Biochemist: The target is a small ubiquitin-related modifier, or SUMO, from Papaver, and the binder is a 77-residue minibinder.

Target sequence: MGFGLRNRTCLPTNMSGVVVAEGSSSHVHITVKSNCVGDEVFFRMKRNSLLSKLINAYCELKGIQIVPSTFNTIRFVYDGTRIKPEDTPNQLGMENGAEIDCIVELIGGGY

Starting binder: DSELIRLAIRLLMEMMARNGLRVKPREIAGVRPRQLSSNVYEVRLRWRGRTYIFFFRRERDSNGREVYRLIALMIEI

Structure prediction before any mutation:
């Protein structure tokens, strides 16, 4: 079978026309957006699960390595507040359709 | 029935390889495709404690052959 990936370097950018299972009361649907990349990534996770799991999955998918030397160059923000490793969707009051911003800061960009 | 699963596995391997991660097919648990509509299918792959949910649309190319196009990806944590 000779099927090729139409765009193997890009993820689909929308869920229009796709039937997605309704979130249960135990799960929430979250979208991560990047200020440097137009592609959005969609997640479904338990409300009491650590958002660090979502962040790790996003970074693995996007090839982002968070090491001590880059600690302050990449952050994940919900409703204006930086997400901490111990945060959960419940603790931050996330509901279906919640959006997390992945923000890449330029080193020395304040100057 | 396994064509979509093989396609989804290839896509996962390619996405992770782009980012320096080697996916071994034995690490992936696949499920039979689920038809969501007349031409939309869902394939769930479990890898490293996560479920990667691929959504495909069945289309016909200019030669009348059936092809599957990836239209969305969701990750279940």
């Amino acid at each position: 079978m000779g099927f090729g990936l139409r765009n193997r370097t890009c993820l689909p950018t929308n869920m229009s026309g796709v039937v997605v299972a309704e979130g249960s009361s135990s799960h929430v649907h979250i979208t991560v957006k990047s200020n440097c990349v137009g592609d959005e990534v969609f997640f479904r996770m338990k409300r009491n699960s650590l958002l660090s799991k979502l962040i790790n999955a996003y970074c693995e998918l996007k090839g982002i390595q968070i090491v001590p030397s880059t600690f302050n160059t990449i952050r994940f923000v919900y409703d204006g507040t930086r997400i901490k490793p111990e945060d959960t969707p419940n603790q931050l009051g996330m509901e279906n359709g919640a959006e997390i911003d992945c923000i890449v800061e330029l080193i020395g960009g304040g100057y | 029935d396994s064509e979509l699963i093989r396609l989804a596995i290839r896509l996962l391997m390619e996405m992770m390889a782009r980012n320096g991660l080697r996916v071994k097919p034995r690490e992936i648990a696949g499920v039979r495709p689920r038809q969501l509509s007349s031409n939309v299918y869902e394939v769930r792959l479990r890898w490293r404690g996560r479920t990667y949910i691929f959504f495909f649309r069945r289309e016909r190319d200019s030669n009348g052959r059936e092809v599957y196009r990836l239209i969305a990806l969701m990750i279940e944590i």

Where do they meet?

Structural biologist: Mainly between the target's strand carrying Phe42 to Arg44 and its helix running from Lys53 to Lys62. The binder's fourth strand pairs with that strand, while its first helix lies near target Glu60 and Leu61. Every structure here is a prediction, and every binding outcome is inferred from those structures, never measured. Each mutant is compared with the template, the best design so far.

Biochemist: Binder Met15, in the first helix, rests on target Leu61. True or false: Met15→Trp would boost affinity.

Structural biologist: False; predicted affinity stays about level. Tryptophan keeps Leu61 and also reaches target Leu11, to no evident advantage.

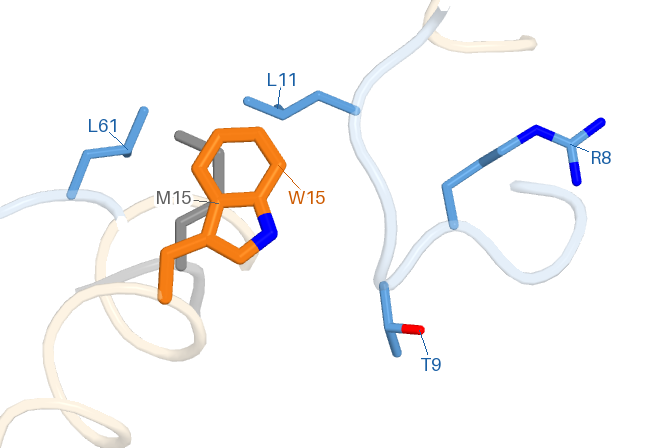
Met15→Trp near target Leu11 and Leu61, with the old side chain gray, the new one orange and target residues blue. Only one of the repeated predictions is pictured each time, with dashes for its possible hydrogen bonds; the text goes by what most predictions agree on, which may be fewer bonds.

Biochemist: Binder Ile71, in the fourth strand, contacts target Val18. Is Ile71→Met a weaker or stronger partner?

Structural biologist: Apparently neither, as modelled. Methionine only grazes target Thr9, Cys10 and Leu11, so the Val18 contact seems dispensable.

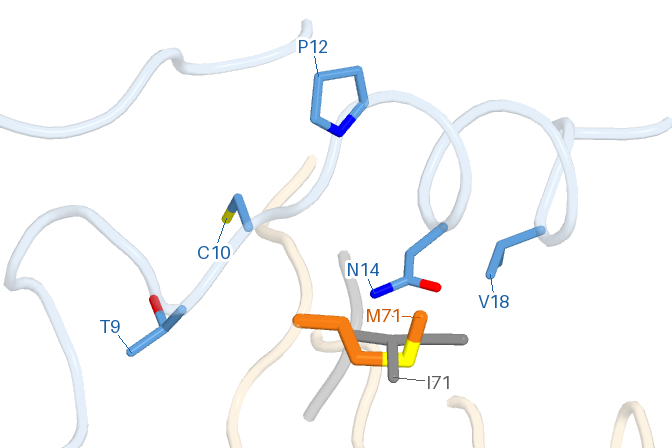
Ile71→Met with target Thr9, Cys10 and Val18.

Biochemist: Binder Phe55, in the third strand, lies against target Met15 and Val18. How does Phe55→Trp rate?

Structural biologist: Beneficial, the prediction says, and it becomes the template. Tryptophan sits on Val18, and the binder shifts, losing some peripheral contacts but gaining a backbone hydrogen bond from its Leu73 to target Phe42. The larger ring may favor a position with better strand pairing.

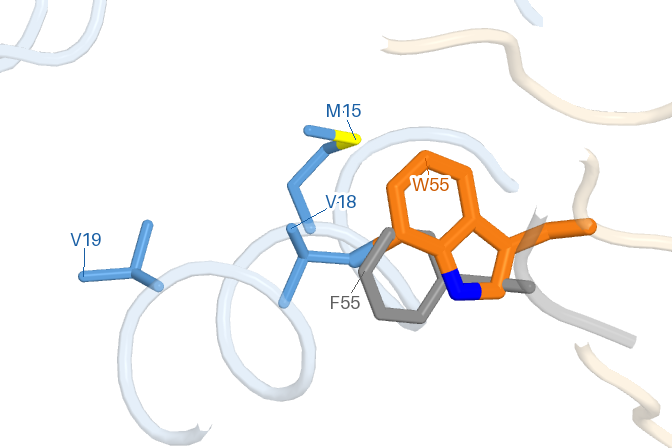
Phe55→Trp with target Met15, Val18 and Val19.

Biochemist: In that template, Asn19 of the binder's first helix touches target Glu60 and Gly63. Give me a call on Asn19→Ser: keep, cut, or indifferent?

Structural biologist: Keep; predicted binding improves, so the template now carries both mutations. Serine stays against Glu60 and hydrogen-bonds to its backbone. A short hydroxyl side chain probably fits well beside the end of the target's helix.

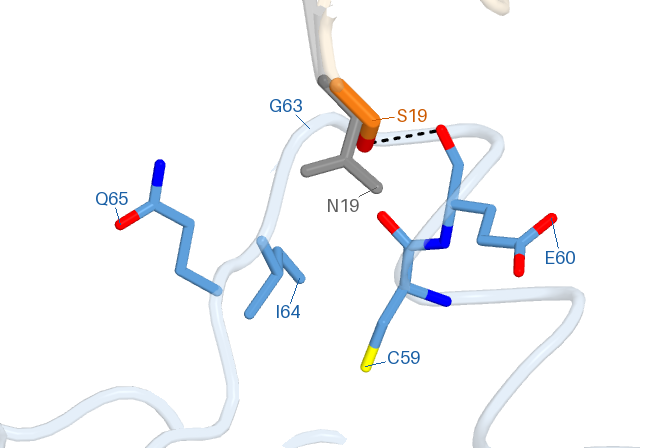
Asn19→Ser with target Glu60 and Gly63.

Biochemist: Starting from that serine and its bond to target Glu60, is binding better after Ser19→His, or not?

Structural biologist: Not. It's computed to be worse. Histidine bonds to the backbone of target Cys59 and Ile64 instead and touches more residues. The extra contacts evidently don't compensate, perhaps because the ring fits less comfortably than serine.

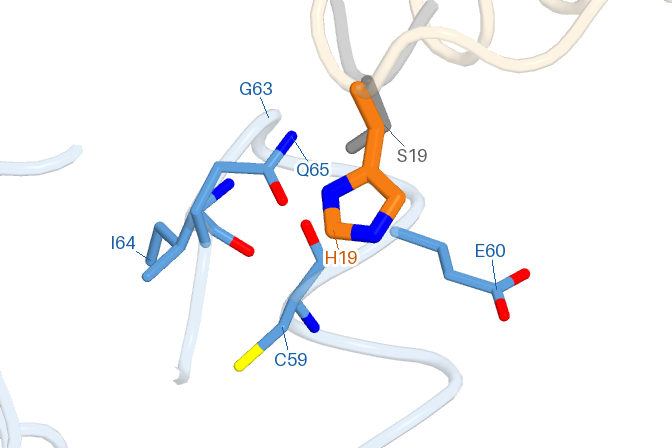
Ser19→His with target Cys59, Glu60, Ile64 and Gln65.

Biochemist: Binder Ile71 now just brushes target Arg8. True or false: Ile71→Leu would raise affinity.

Structural biologist: False; modelled affinity hardly moves. Leucine meets target Pro12, but this position seems indifferent among the greasy side chains tried.

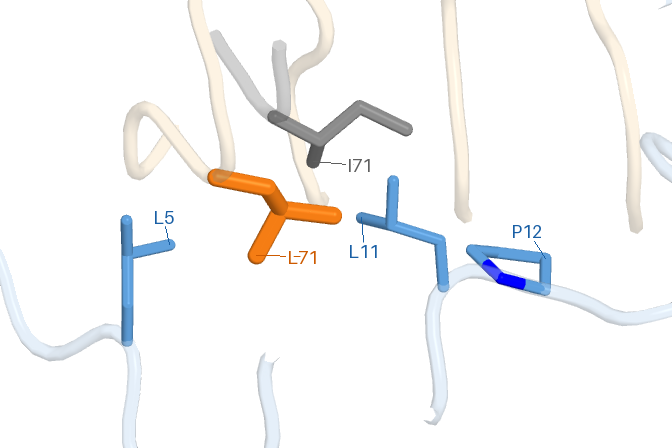
Ile71→Leu with target Leu11 and Pro12.

Biochemist: Binder Trp55 covers target Met15 and Val19 in the current template. Does Trp55→Gln make a weaker or stronger partner?

Structural biologist: Weaker, it appears from the prediction. Glutamine touches target Val18 and bonds to its backbone, but the binder moves and its Ala72 leaves target Phe42. One polar bond is probably a poor trade for a broad nonpolar face.

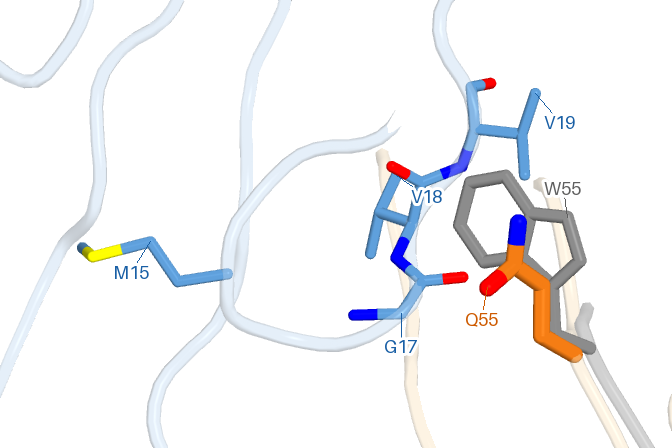
Trp55→Gln with target Met15, Val18 and Val19.

Biochemist: Binder Met74, in the fourth strand, nestles among target Val19, His29, Phe42 and Phe43. Rate Met74→Tyr.

Structural biologist: Very harmful, by prediction. Tyrosine hydrogen-bonds to His29, yet gives up Val19, and the binder shifts, breaking the backbone bond between its Leu73 and target Phe42. A rigid ring may pry the strands apart where flexible methionine adapts.

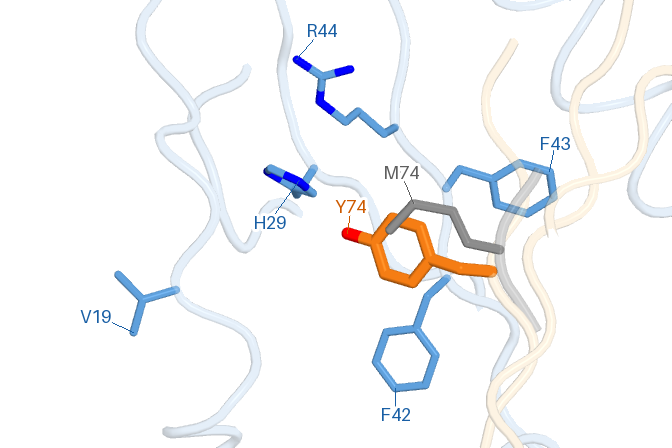
Met74→Tyr with target Val19, His29, Phe42 and Phe43.

Biochemist: And Met74→Trp, replacing the same methionine among the same four neighbors: keep, cut, or indifferent?

Structural biologist: Cut; computed binding worsens sharply. Tryptophan contacts target Pro12, His29 and Phe42 but loses Val19 and Phe43, and that same backbone bond breaks. Both aromatics seem too bulky here.

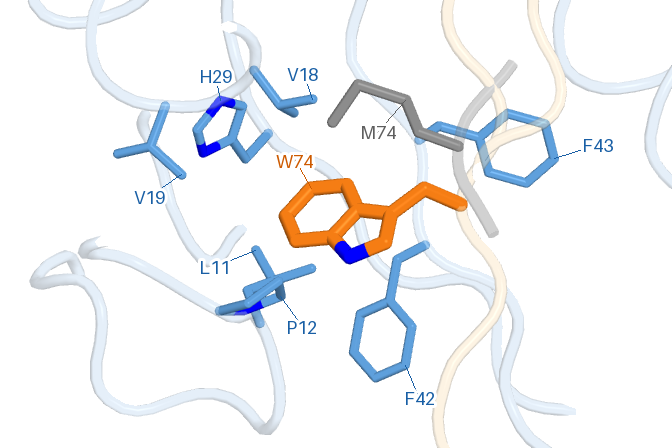
Met74→Trp with target Pro12, His29, Phe42 and Phe43.

Biochemist: Binder Met16, in the first helix, leans on target Leu61. Is binding better after Met16→Leu?

Structural biologist: Not better; essentially unchanged in the model. The binder resettles with leucine against target Glu60, which seems to serve equally well.

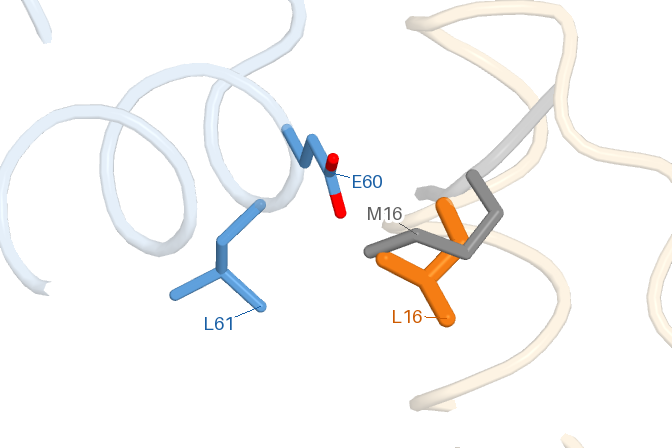
Met16→Leu with target Glu60 and Leu61.

Biochemist: Binder Arg57, in the third strand, has no consistent contact with the target. True or false: Arg57→Asn would increase affinity.

Structural biologist: False; expected affinity is about the same. The binder shifts, but asparagine finds no lasting partner either, so there is probably little at stake.

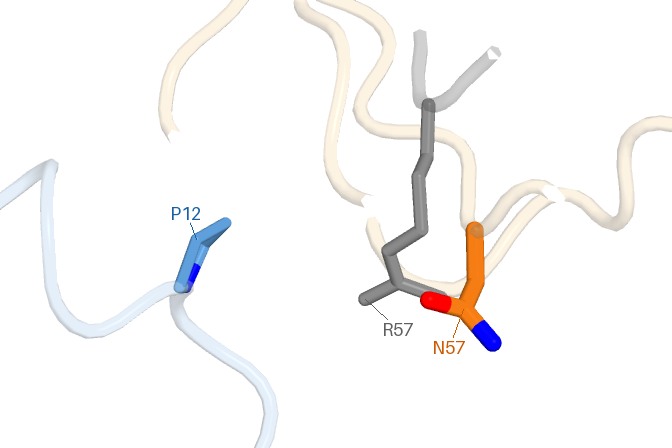
Arg57→Asn with target Pro12.

Biochemist: Binder Arg50, also in the third strand, lies on target Ala57 and forms a salt bridge with Glu60. Weaker or stronger with Arg50→Pro?

Structural biologist: Much weaker, as predicted. Proline scarcely reaches Ala57, the salt bridge is gone, and the displaced binder loses its Leu73 backbone bond to target Phe42. Proline also lacks an amide hydrogen and can distort strands, so the lost charge may be only part of the cause.

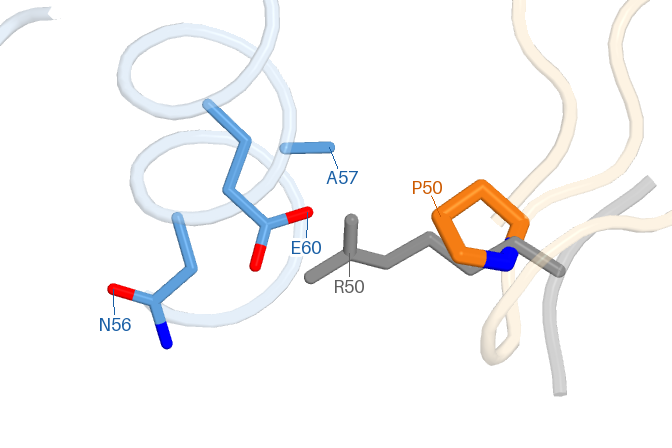
Arg50→Pro with target Ala57 and Glu60.

Biochemist: Leu21, in a binder loop, also touches target Glu60. How would you rate Leu21→Arg?

Structural biologist: Most likely neutral, going by the model. Arginine keeps the contact and adds a salt bridge. That may bring little because binder Arg50 already pairs with Glu60.

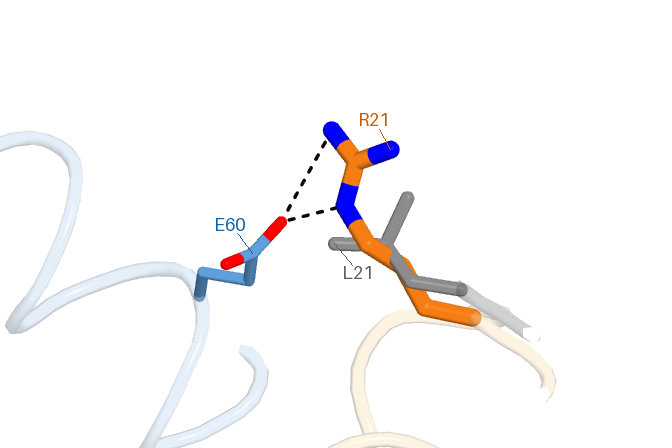
Leu21→Arg with target Glu60.

Biochemist: Binder Leu73 has that backbone bond to target Phe42, and its side chain meets target Leu61. What's your call on Leu73→Met?

Structural biologist: Cut; predicted binding falls steeply. Methionine only skims both residues, the bond disappears, and binder Ile75 loses target Val41 as the binder moves. Leucine's branched shape probably seats the strand in a way that similar greasiness alone cannot.

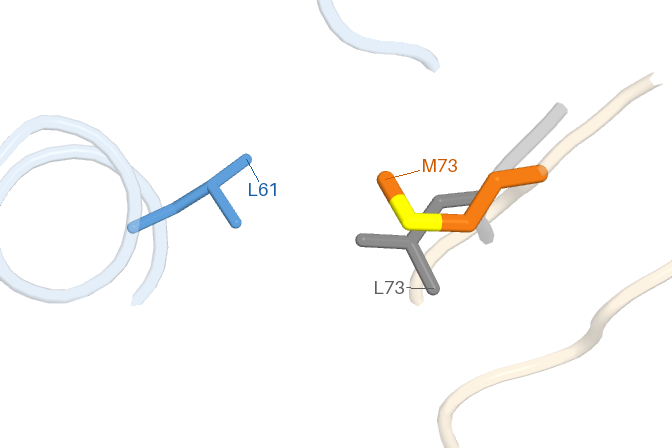
Leu73→Met with target Leu61.

Biochemist: Back to binder Trp55, over target Met15 and Val19. Is binding better after Trp55→Leu, or not?

Structural biologist: Not; the prediction is worse. The binder shifts, and leucine makes only glancing contact with target Pro12 and Met15. Given the phenylalanine and glutamine results, size seems to matter here along with nonpolar character.

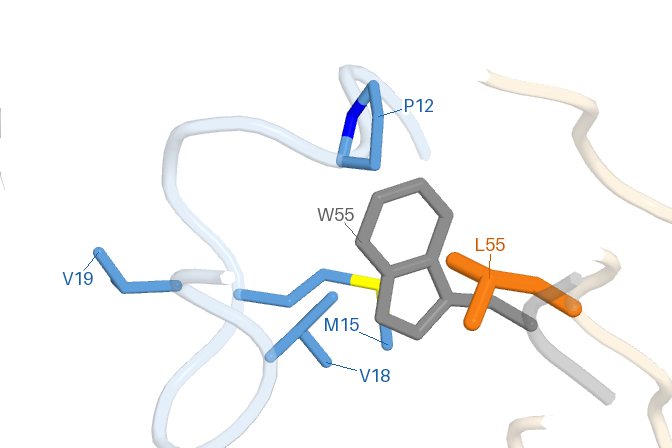
Trp55→Leu with target Pro12, Met15 and Val19.

Biochemist: Binder Met15 still rests on target Leu61. True or false: Met15→Ala would boost affinity.

Structural biologist: False; computed affinity stays roughly level. Alanine hardly reaches target Glu60 and Leu61, while the shifted binder picks up contacts elsewhere, including its Ile75 with target Ala57. Since tryptophan is also neutral, this side chain seems to contribute little.

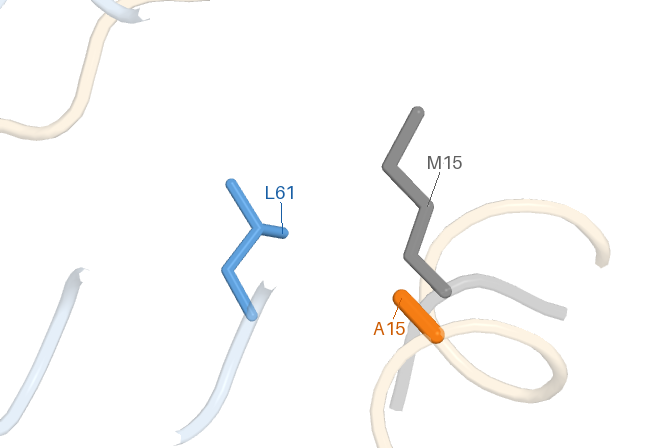
Met15→Ala with target Leu61.

Biochemist: The binder's terminal Ile77 sits against target Phe43, Lys53 and Leu54, with a backbone bond to target Arg44. Is Ile77→Thr a weaker or stronger partner?

Structural biologist: Far weaker, the model suggests. The binder moves and threonine holds no stable contact at all. Smaller and more polar, it probably cannot anchor the strand's end in that hydrophobic patch.

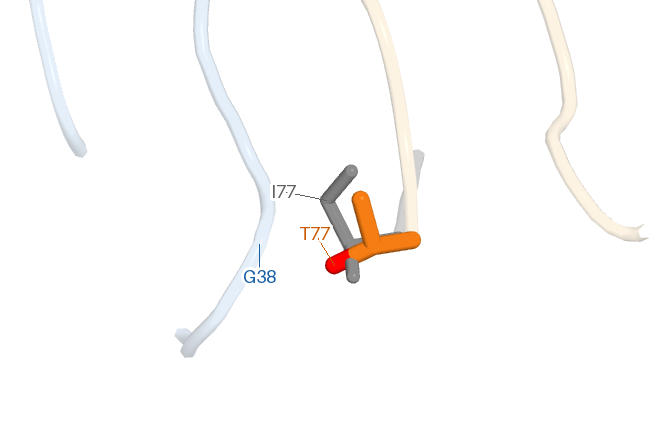
Ile77→Thr with target Gly38, the old binder laid onto the new pose.

Biochemist: Binder Arg18, in the first helix, touches target Lys62. Rate Arg18→Lys.

Structural biologist: Neutral, most likely, as computed. Lysine keeps the charge and lightly touches target Lys62 and Gly63, so arginine's closer contact seems unimportant.

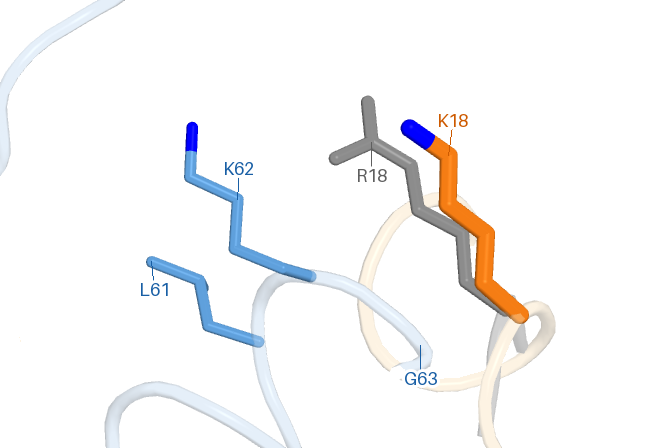
Arg18→Lys with target Lys62 and Gly63.

Biochemist: Which design comes out best overall?

Structural biologist: The Phe55→Trp/Asn19→Ser template. It is predicted to bind far better than the starting binder, and its modelled interface is a confident one.

Final binder: DSELIRLAIRLLMEMMARSGLRVKPREIAGVRPRQLSSNVYEVRLRWRGRTYIFWFRRERDSNGREVYRLIALMIEI

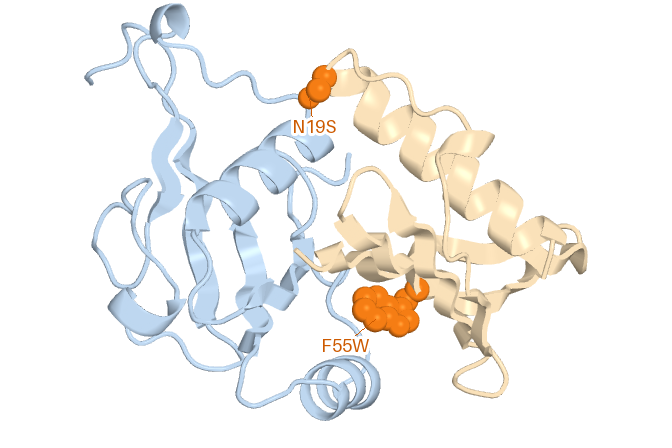
The final complex, with the target pale blue, the binder pale orange and the side chains that differ from the start as orange spheres.

Biochemist: So what does this target want from a binder?

Structural biologist: The predictions favor a strand that pairs with target Phe42 and Arg44 through the backbone of binder residues 73, 75 and 77, held by well-fitted hydrophobic side chains. That means branched leucine at 73 against target Leu61, flexible methionine at 74 beside target Phe42 and Phe43, and isoleucine at 77 against target Phe43 and Leu54. Binder Ile75 and Glu76, which forms a salt bridge with target Arg44, also sit in this stretch, but no mutant tests them.

Around that strand, the predictions favor a large aromatic at binder position 55 over target Met15 and Val19, a small serine at 19 bonding to the backbone of target Glu60, and arginine at 50 pairing with Glu60's charge, though only proline is compared there. Binder positions 15, 16, 18, 21, 57 and 71 tolerate the substitutions tried without gain.

They disfavor bulky rings at binder position 74, methionine at 73, threonine at 77, proline at 50, histidine at 19 and smaller side chains at 55. An added hydrogen bond or salt bridge is no guarantee of better predicted binding, especially when it comes at the cost of the strand pairing.